Tuning a nanobody against alpha-ketoglutarate decarboxylase

The target is Streptomyces alpha-ketoglutarate decarboxylase, possibly a single domain of it: MKGYNVKGGRVVFDIGDSAAELVSATPAAGWQMQVWTQPTWIRVTFTQDGHEVSVFCTWNGHPPMVQFDER

The starting binder is a nanobody: EVQLVESGGGLVQAGGSLRLFCAASGFTDGIYISAWLRQAPGKRREWVATIALDGSTYYADSVKDRFTISRDNAKNTVSLQMNSLKPEDTAIYFCARFVIDLDDPSPIEYVYWGQGTQVTVSS

Co-folded model of the target and the binder:
Amino acid sequence: MKGYNVKGGRVVFDIGDSAAELVSATPAAGWQMQVWTQPTWIRVTFTQDGHEVSVFCTWNGHPPMVQFDER
Amino acid sequence: EVQLVESGGGLVQAGGSLRLFCAASGFTDGIYISAWLRQAPGKRREWVATIALDGSTYYADSVKDRFTISRDNAKNTVSLQMNSLKPEDTAIYFCARFVIDLDDPSPIEYVYWGQGTQVTVSS
């Protein structure tokens, strides 16, 4: 399992060789959370006061990779 | 218009080296990874190497320690250095970019491909 701490929360993935699963996603106090789970990717977005922090895990045609975005 | 253009393929003897280049243009900002894949005659396209947005690199076991993926952000290019080439590395090599478009309401990852470049390794 791999855990990722970001501004706005924490995400834990179970990362396999060719796919991943979302184990948990926990927003920090005062943050809202939205989760997308699709056949080849996962997105978790934490939001507070218009500030968005996203964690992506994707594996469409490649091994699972985790990326972050803040806006 | 988004475009990926590969170059650098050719014929090389086993044990030799080649360097492939992928020039990218027309892409907007976003979450993406860049990758090389290859397709040998009669086989499915297989993943070879990836460079993530943060610069982390990943390799298929069959090419690990022989191939190196790198990125030049100033030239918007990704390259694949291939050393100790074997006949089983013979394939069409494709550059790919896997993109999540943050402005698109669709929950799908988009894949962009180059035209491919042939690498032939003779014994």

The site spans several target strands and the loop from Trp59 to Pro64. The nanobody's first binding loop, CDR1, lies around target Gln67, and CDR2 rests on target Met65. CDR3 reaches across the target's His62, Thr58 and Phe56 to Trp41 and Trp36. Residues are numbered sequentially along each chain, without an antibody numbering scheme.

All structures and outcomes here are computed predictions, with no assay behind them. Each round makes one or two substitutions in the best design so far, called the template.

Round 1 tries Y58R in CDR2, where the tyrosine rests against target Met65. The predicted effect is neutral, so the template stays. Arginine keeps that contact and adds target Pro63, hydrogen bonds to the backbone of Gly16 and Pro64, and a salt bridge with Asp17. The cost of pulling polar groups out of water may offset these bonds.

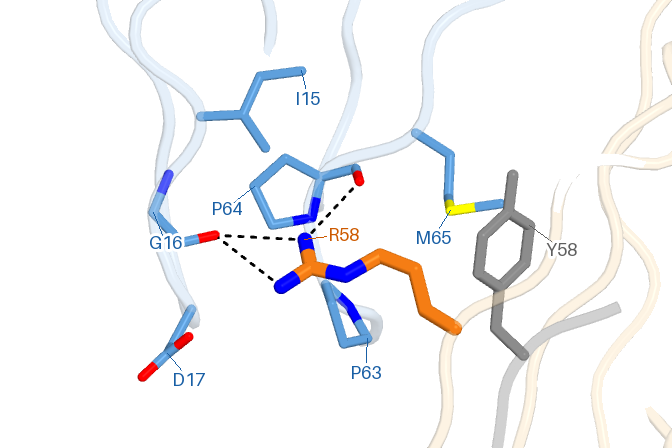
Y58R is shown near target Gly16, Asp17, Pro64 and Met65, with the old side chain gray, the new one orange and the target blue. Here and below, any dashes link polar atoms that lie close in one sampled model; the discussion ignores those that don't recur across predictions.

Round 2 pairs Y58S with E109D, changing the same tyrosine and a CDR3 glutamate that hydrogen-bonds to target Thr58. Again the prediction hardly moves. Serine finds no lasting contact, while aspartate shifts to target Trp41 and Asn60. Either both substitutions are tolerated or one compensates for the other, and neither is kept.

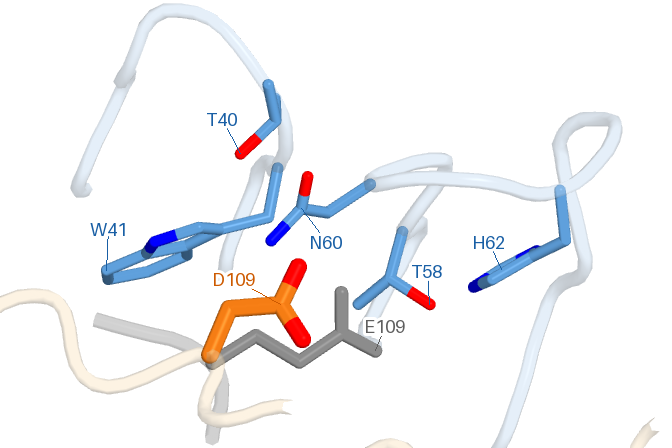
E109D is shown beside target Trp41, Thr58 and Asn60.

Round 3 combines P107R with E109D. The CDR3 proline lies against target Trp36 and Trp41, and the glutamate against Thr58. The predicted effect is negative, and the binder cannot be placed reliably. Since E109D is tolerated alongside Y58S, suspicion falls on the long, charged arginine, though it is not tested alone.

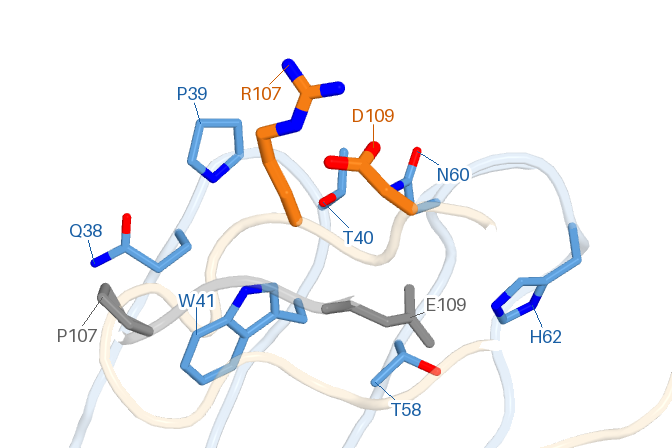
P107R and E109D are laid onto the template's pose near target Gln38, Trp41 and Thr58.

Round 4 introduces Y58F over target Met65 and L102F in CDR3, where leucine touches target Phe56. Together they have a negative predicted effect and leave the binding arrangement uncertain. A rigid ring may fit poorly in the leucine's space, but the lost tyrosine hydroxyl could also matter.

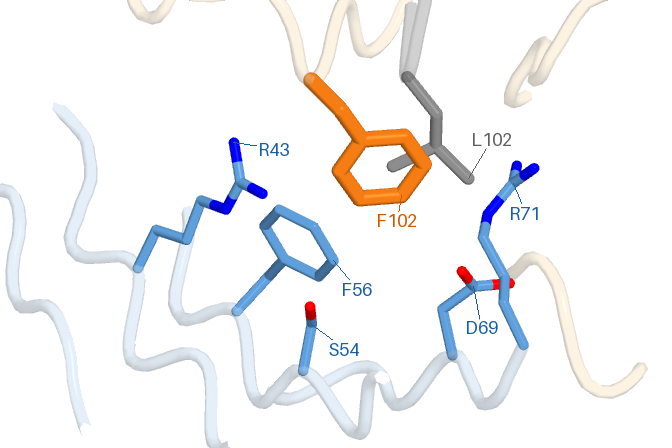
L102F appears with target Arg43, Phe56, Asp69 and Arg71.

In round 5, Y32F changes a CDR1 residue that only grazes target Gln67, and E109L replaces the glutamate bonded to target Thr58. The predicted effect is negative, with no dependable model of the complex. Leucine's side chain cannot make that hydrogen bond, a plausible cause that this pair does not isolate.

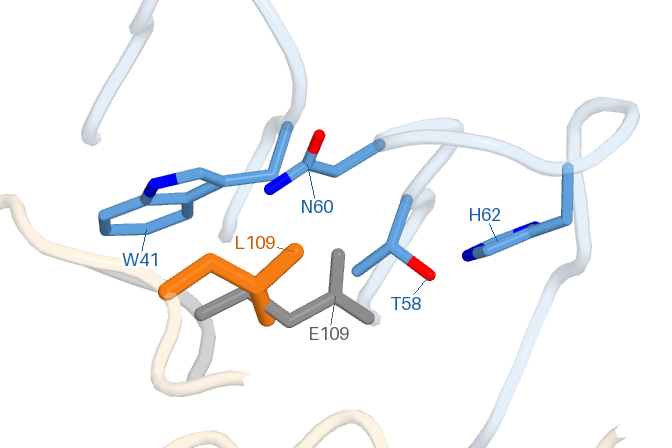
E109L is drawn among target Trp41, Thr58, Asn60 and His62.

Round 6 tests P107A alone, replacing the proline on target Trp36 and Trp41. Its predicted effect is positive, and Ala107 enters the template. Alanine touches target Trp41 and Arg43, while binder Glu109 gains contact with target His62. Proline's ring restricts the backbone, so removing it may let CDR3 settle more comfortably.

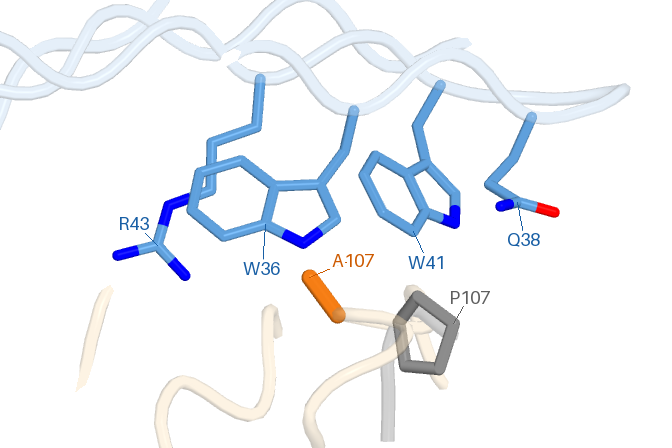
P107A is shown with target Trp36, Trp41 and Arg43.

Round 7 makes I33T and F98S. The CDR1 isoleucine touches target His62 and Met65, and the CDR3 phenylalanine covers target Gly61 and His62. The predicted effect is strongly negative, and no reliable placement emerges. Both replacements are smaller and more polar, so together they probably strip nonpolar packing from around this target loop.

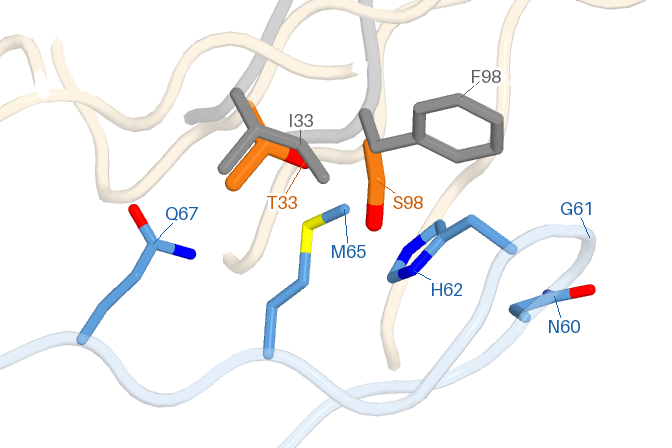
I33T and F98S appear near target Gly61, His62 and Met65.

Round 8 combines I31L with Y58R. The CDR1 isoleucine contacts target Phe56, Gln67 and Asp69, and the tyrosine still sits on target Met65. The pair has a positive predicted effect, and both substitutions are kept. Leucine trades target Gln67 for Phe68, while arginine lies along target Pro63 and Met65 and bonds to the Pro64 backbone. CDR3 adjusts too: Ala107 leaves target Trp41, binder Pro105 meets target Trp36, and binder Ile108 meets target Arg43 and Phe56. The neutral result for Y58R alone hints that leucine contributes, but that test used a different template.

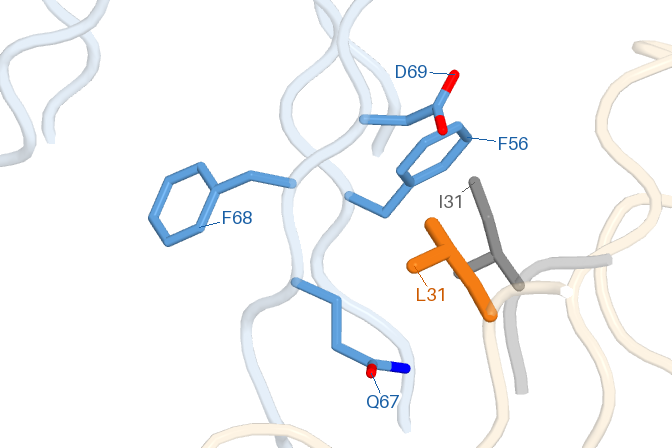
I31L is drawn against target Phe56, Gln67, Phe68 and Asp69.

Round 9 applies L31I, undoing the leucine on target Phe56, Phe68 and Asp69, and I33V, shortening the isoleucine on target Met65. Here the predicted effect is negative. Binder Ile31 returns from target Phe68 to Gln67, and valine touches target His62, Met65 and Gln67. Meanwhile, binder Ile108 loses target Trp41, Arg43 and Phe56, a loss in CDR3 that may outweigh the local gains.

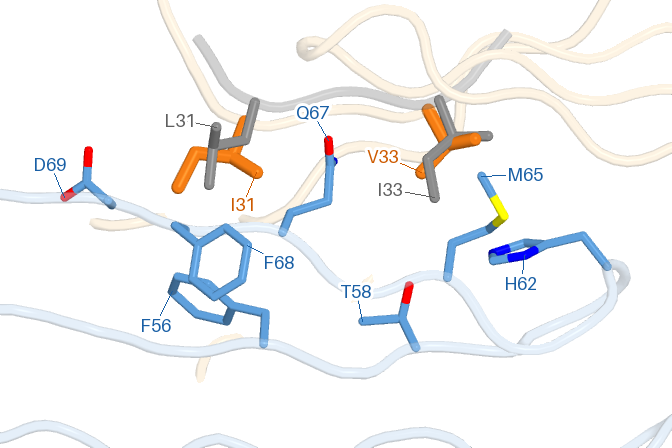
L31I and I33V are shown with target Phe56, His62, Met65, Gln67 and Phe68.

Round 10 pairs Y32F with T50Y. Both original residues make only glancing contact, the tyrosine with target Gln67 and the CDR2 threonine with target His62 and Met65. The predicted effect is strongly negative, leaving the binder without a convincing position. There may be no room for a large ring at binder position 50, although Y32F has now appeared in two unfavorable pairs.

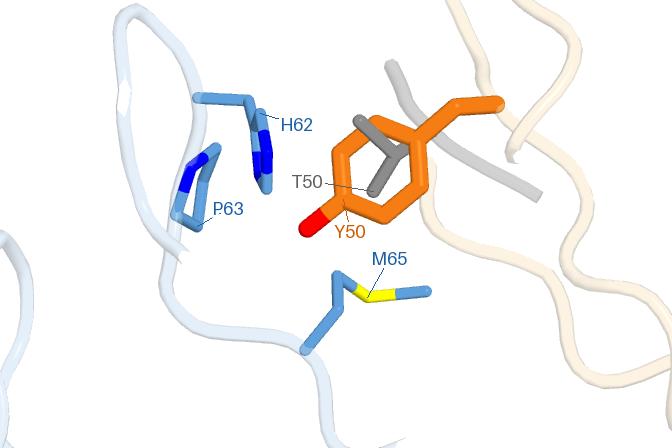
T50Y appears beside target His62, Pro63 and Met65.

Round 11 restores proline with A107P, replacing an alanine that now has no consistent target contact. The reversal is negative in the prediction. Proline touches target Trp41, Arg43 and Phe56 and makes a backbone hydrogen bond to Trp41. However, binder Pro105 loses target Trp36, and binder Ile108 loses target Trp41 and Arg43. Alanine's value seems to lie in what it lets the surrounding loop do.

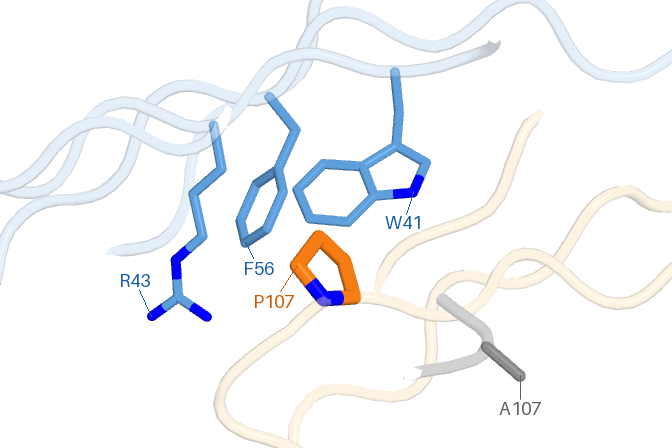
A107P is shown near target Trp41, Arg43 and Phe56, with the old binder laid onto the new pose.

Round 12 tries I100S in CDR3, where isoleucine lies across target Phe56 and Thr58. The predicted effect is negative. Serine holds no stable contact, and binder Ile108 loses target Arg43. New contacts elsewhere apparently cannot make up for uncovering this largely nonpolar patch.

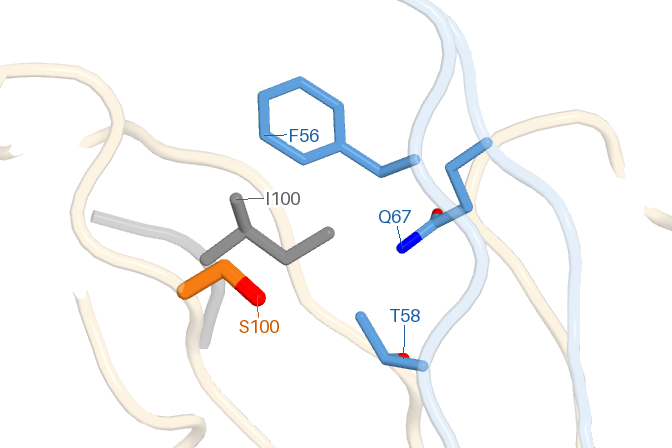
I100S is drawn with target Phe56, Thr58 and Gln67.

Round 13 makes F98L, replacing the ring over target Gly61 and His62. This substitution has a negative predicted effect. Leucine keeps the histidine contact but loses the glycine, suggesting that a flat ring covers the target loop better than a branched side chain does.

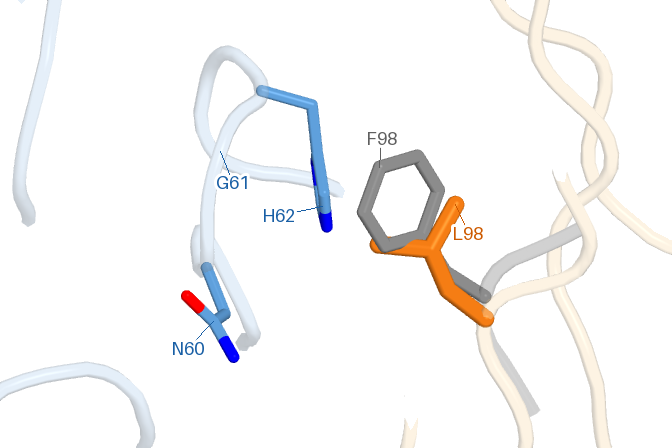
F98L appears next to target Asn60, Gly61 and His62.

Round 14 combines I33V with A52V. The isoleucine rests on target Met65, which the CDR2 alanine only brushes. The predicted effect is positive, and both valines join the template. Val33 touches target His62 and Met65, and Val52 reaches target Met65 and Gln67. Binder Thr50, Arg58 and Glu109 also gain contacts with target Met65, Gly16 and Asn60, respectively. Trimming one side chain while enlarging another may improve the fit around the methionine, which could explain why I33V fares differently here than in round 9.

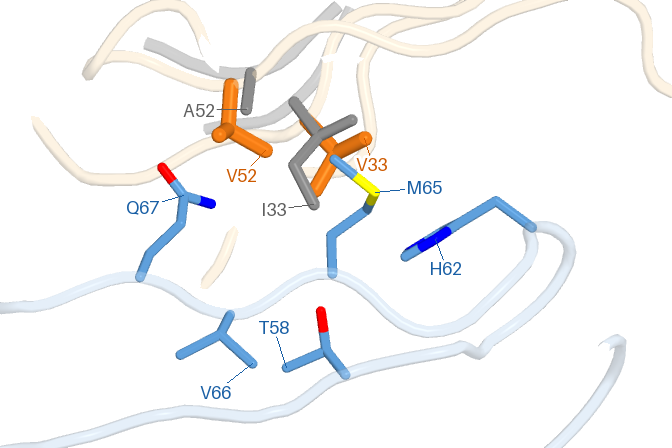
I33V and A52V are shown around target His62, Met65 and Gln67.

Round 15 tries R58Y with F98L. The arginine now bonds to the backbone of target Gly16 and Pro64 and lies along Pro63 and Met65, while the phenylalanine covers target Asn60, Gly61 and His62. The predicted effect is strongly negative, with no trustworthy placement. The drop is larger than for F98L alone on the previous template, hinting that the arginine's bonds now matter.

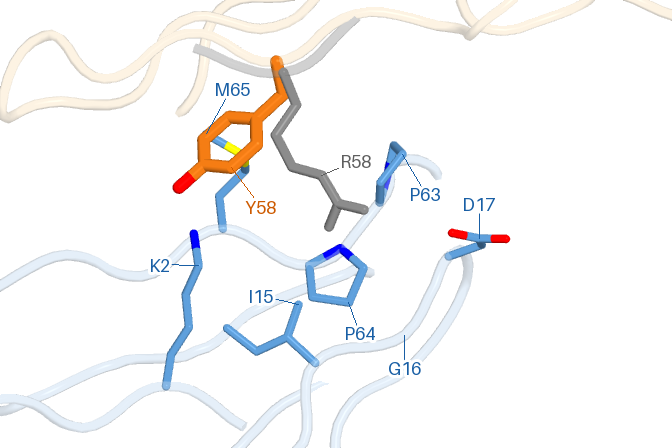
R58Y is laid onto the template's pose near target Gly16, Pro63, Pro64 and Met65.

Round 16 makes R58F and F98Y, replacing the same backbone-bonding arginine and the ring on target Asn60 to His62. This pair is also strongly negative in the prediction. Binder Phe58 touches only target Met65, Tyr98 misses target Gly61, and binder Val33 loses target His62 and Met65. The backbone bond from binder Tyr32 to target Gln67 disappears too. Losing the arginine's bonds, accommodating an extra hydroxyl, or both may unsettle the interface.

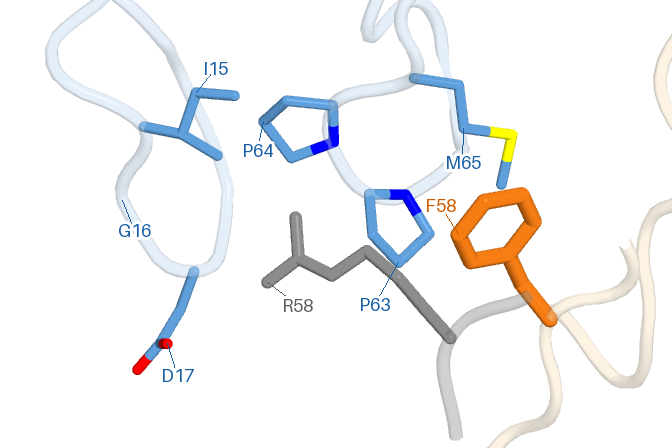
R58F is drawn with target Gly16, Pro64 and Met65.

Round 17 tests I100F, enlarging the isoleucine on target Phe56 and Thr58. The predicted effect is negative. Phenylalanine keeps both partners and adds target Trp41, to which binder Ala107 gains a backbone hydrogen bond. These contacts do not explain the decline, though the ring may be an awkward fit.

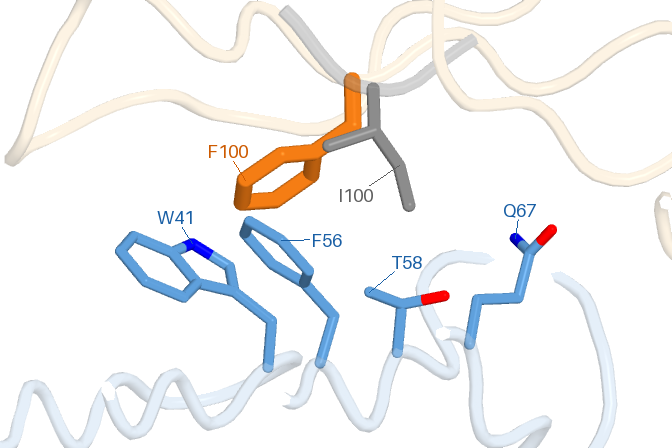
I100F appears among target Trp41, Phe56 and Thr58.

Round 18 introduces R58N and F98N, changing the arginine bonded to target Gly16 and Pro64 and the phenylalanine over target Asn60 to His62. The predicted effect is strongly negative, and the binder's position is unresolved. Asparagine probably lacks both the arginine's reach and the ring's broad surface, but the two losses cannot be separated.

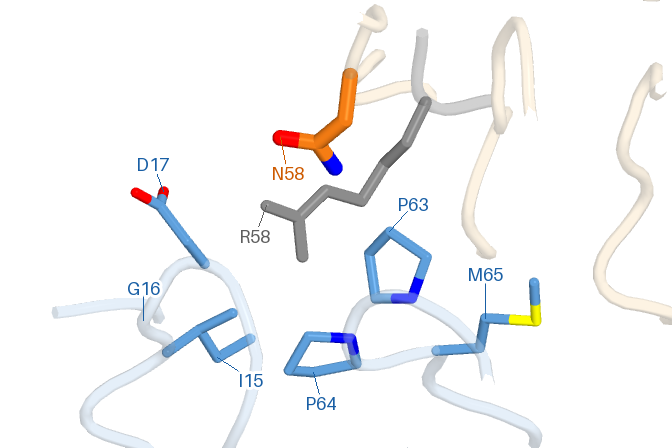
R58N is shown near target Gly16, Asp17, Pro64 and Met65.

The best design overall is the round 14 template, carrying I31L, I33V, A52V, Y58R and P107A: EVQLVESGGGLVQAGGSLRLFCAASGFTDGLYVSAWLRQAPGKRREWVATIVLDGSTRYADSVKDRFTISRDNAKNTVSLQMNSLKPEDTAIYFCARFVIDLDDPSAIEYVYWGQGTQVTVSS

It fares far better than the starting nanobody in the predictions, although confidence in its modelled interface is only moderate.

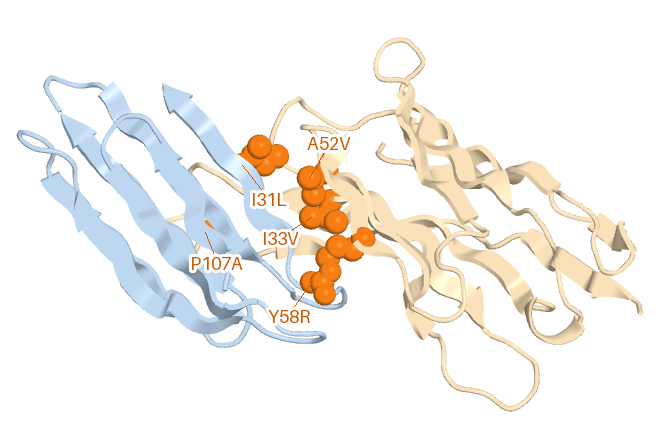
The whole final complex is shown with the target pale blue, the binder pale orange and the side chains changed from the start as orange spheres.

Against this target, the predictions favor nonpolar side chains of closely matched size. The clearest cases are binder Phe98, whose ring covers target Asn60 to His62 and outperforms leucine, and binder Ile100, which suits target Phe56 and Thr58 better than serine or phenylalanine does. At binder position 107, near target Trp41, alanine beats proline in both directions of the swap.

Paired substitutions give less direct support for binder Leu31 on target Phe56, Val33 and Val52 around target Met65, and Arg58 donating hydrogen bonds to the target backbone. The best design also retains binder Asp103 in a salt bridge with target Arg71, a position never varied, and binder Glu109 bonded to target Thr58, Asn60 and His62, where an acidic side chain seems suitable.

The predictions argue against replacing binder Phe98 or Ile100 and against restoring Pro107. More tentatively, they disfavor aromatic rings at binder positions 50 and 102, threonine at 33, arginine at 107 and leucine at 109. Extra contacts at one residue are a poor guide here, so the fit of the neighboring residues deserves equal attention.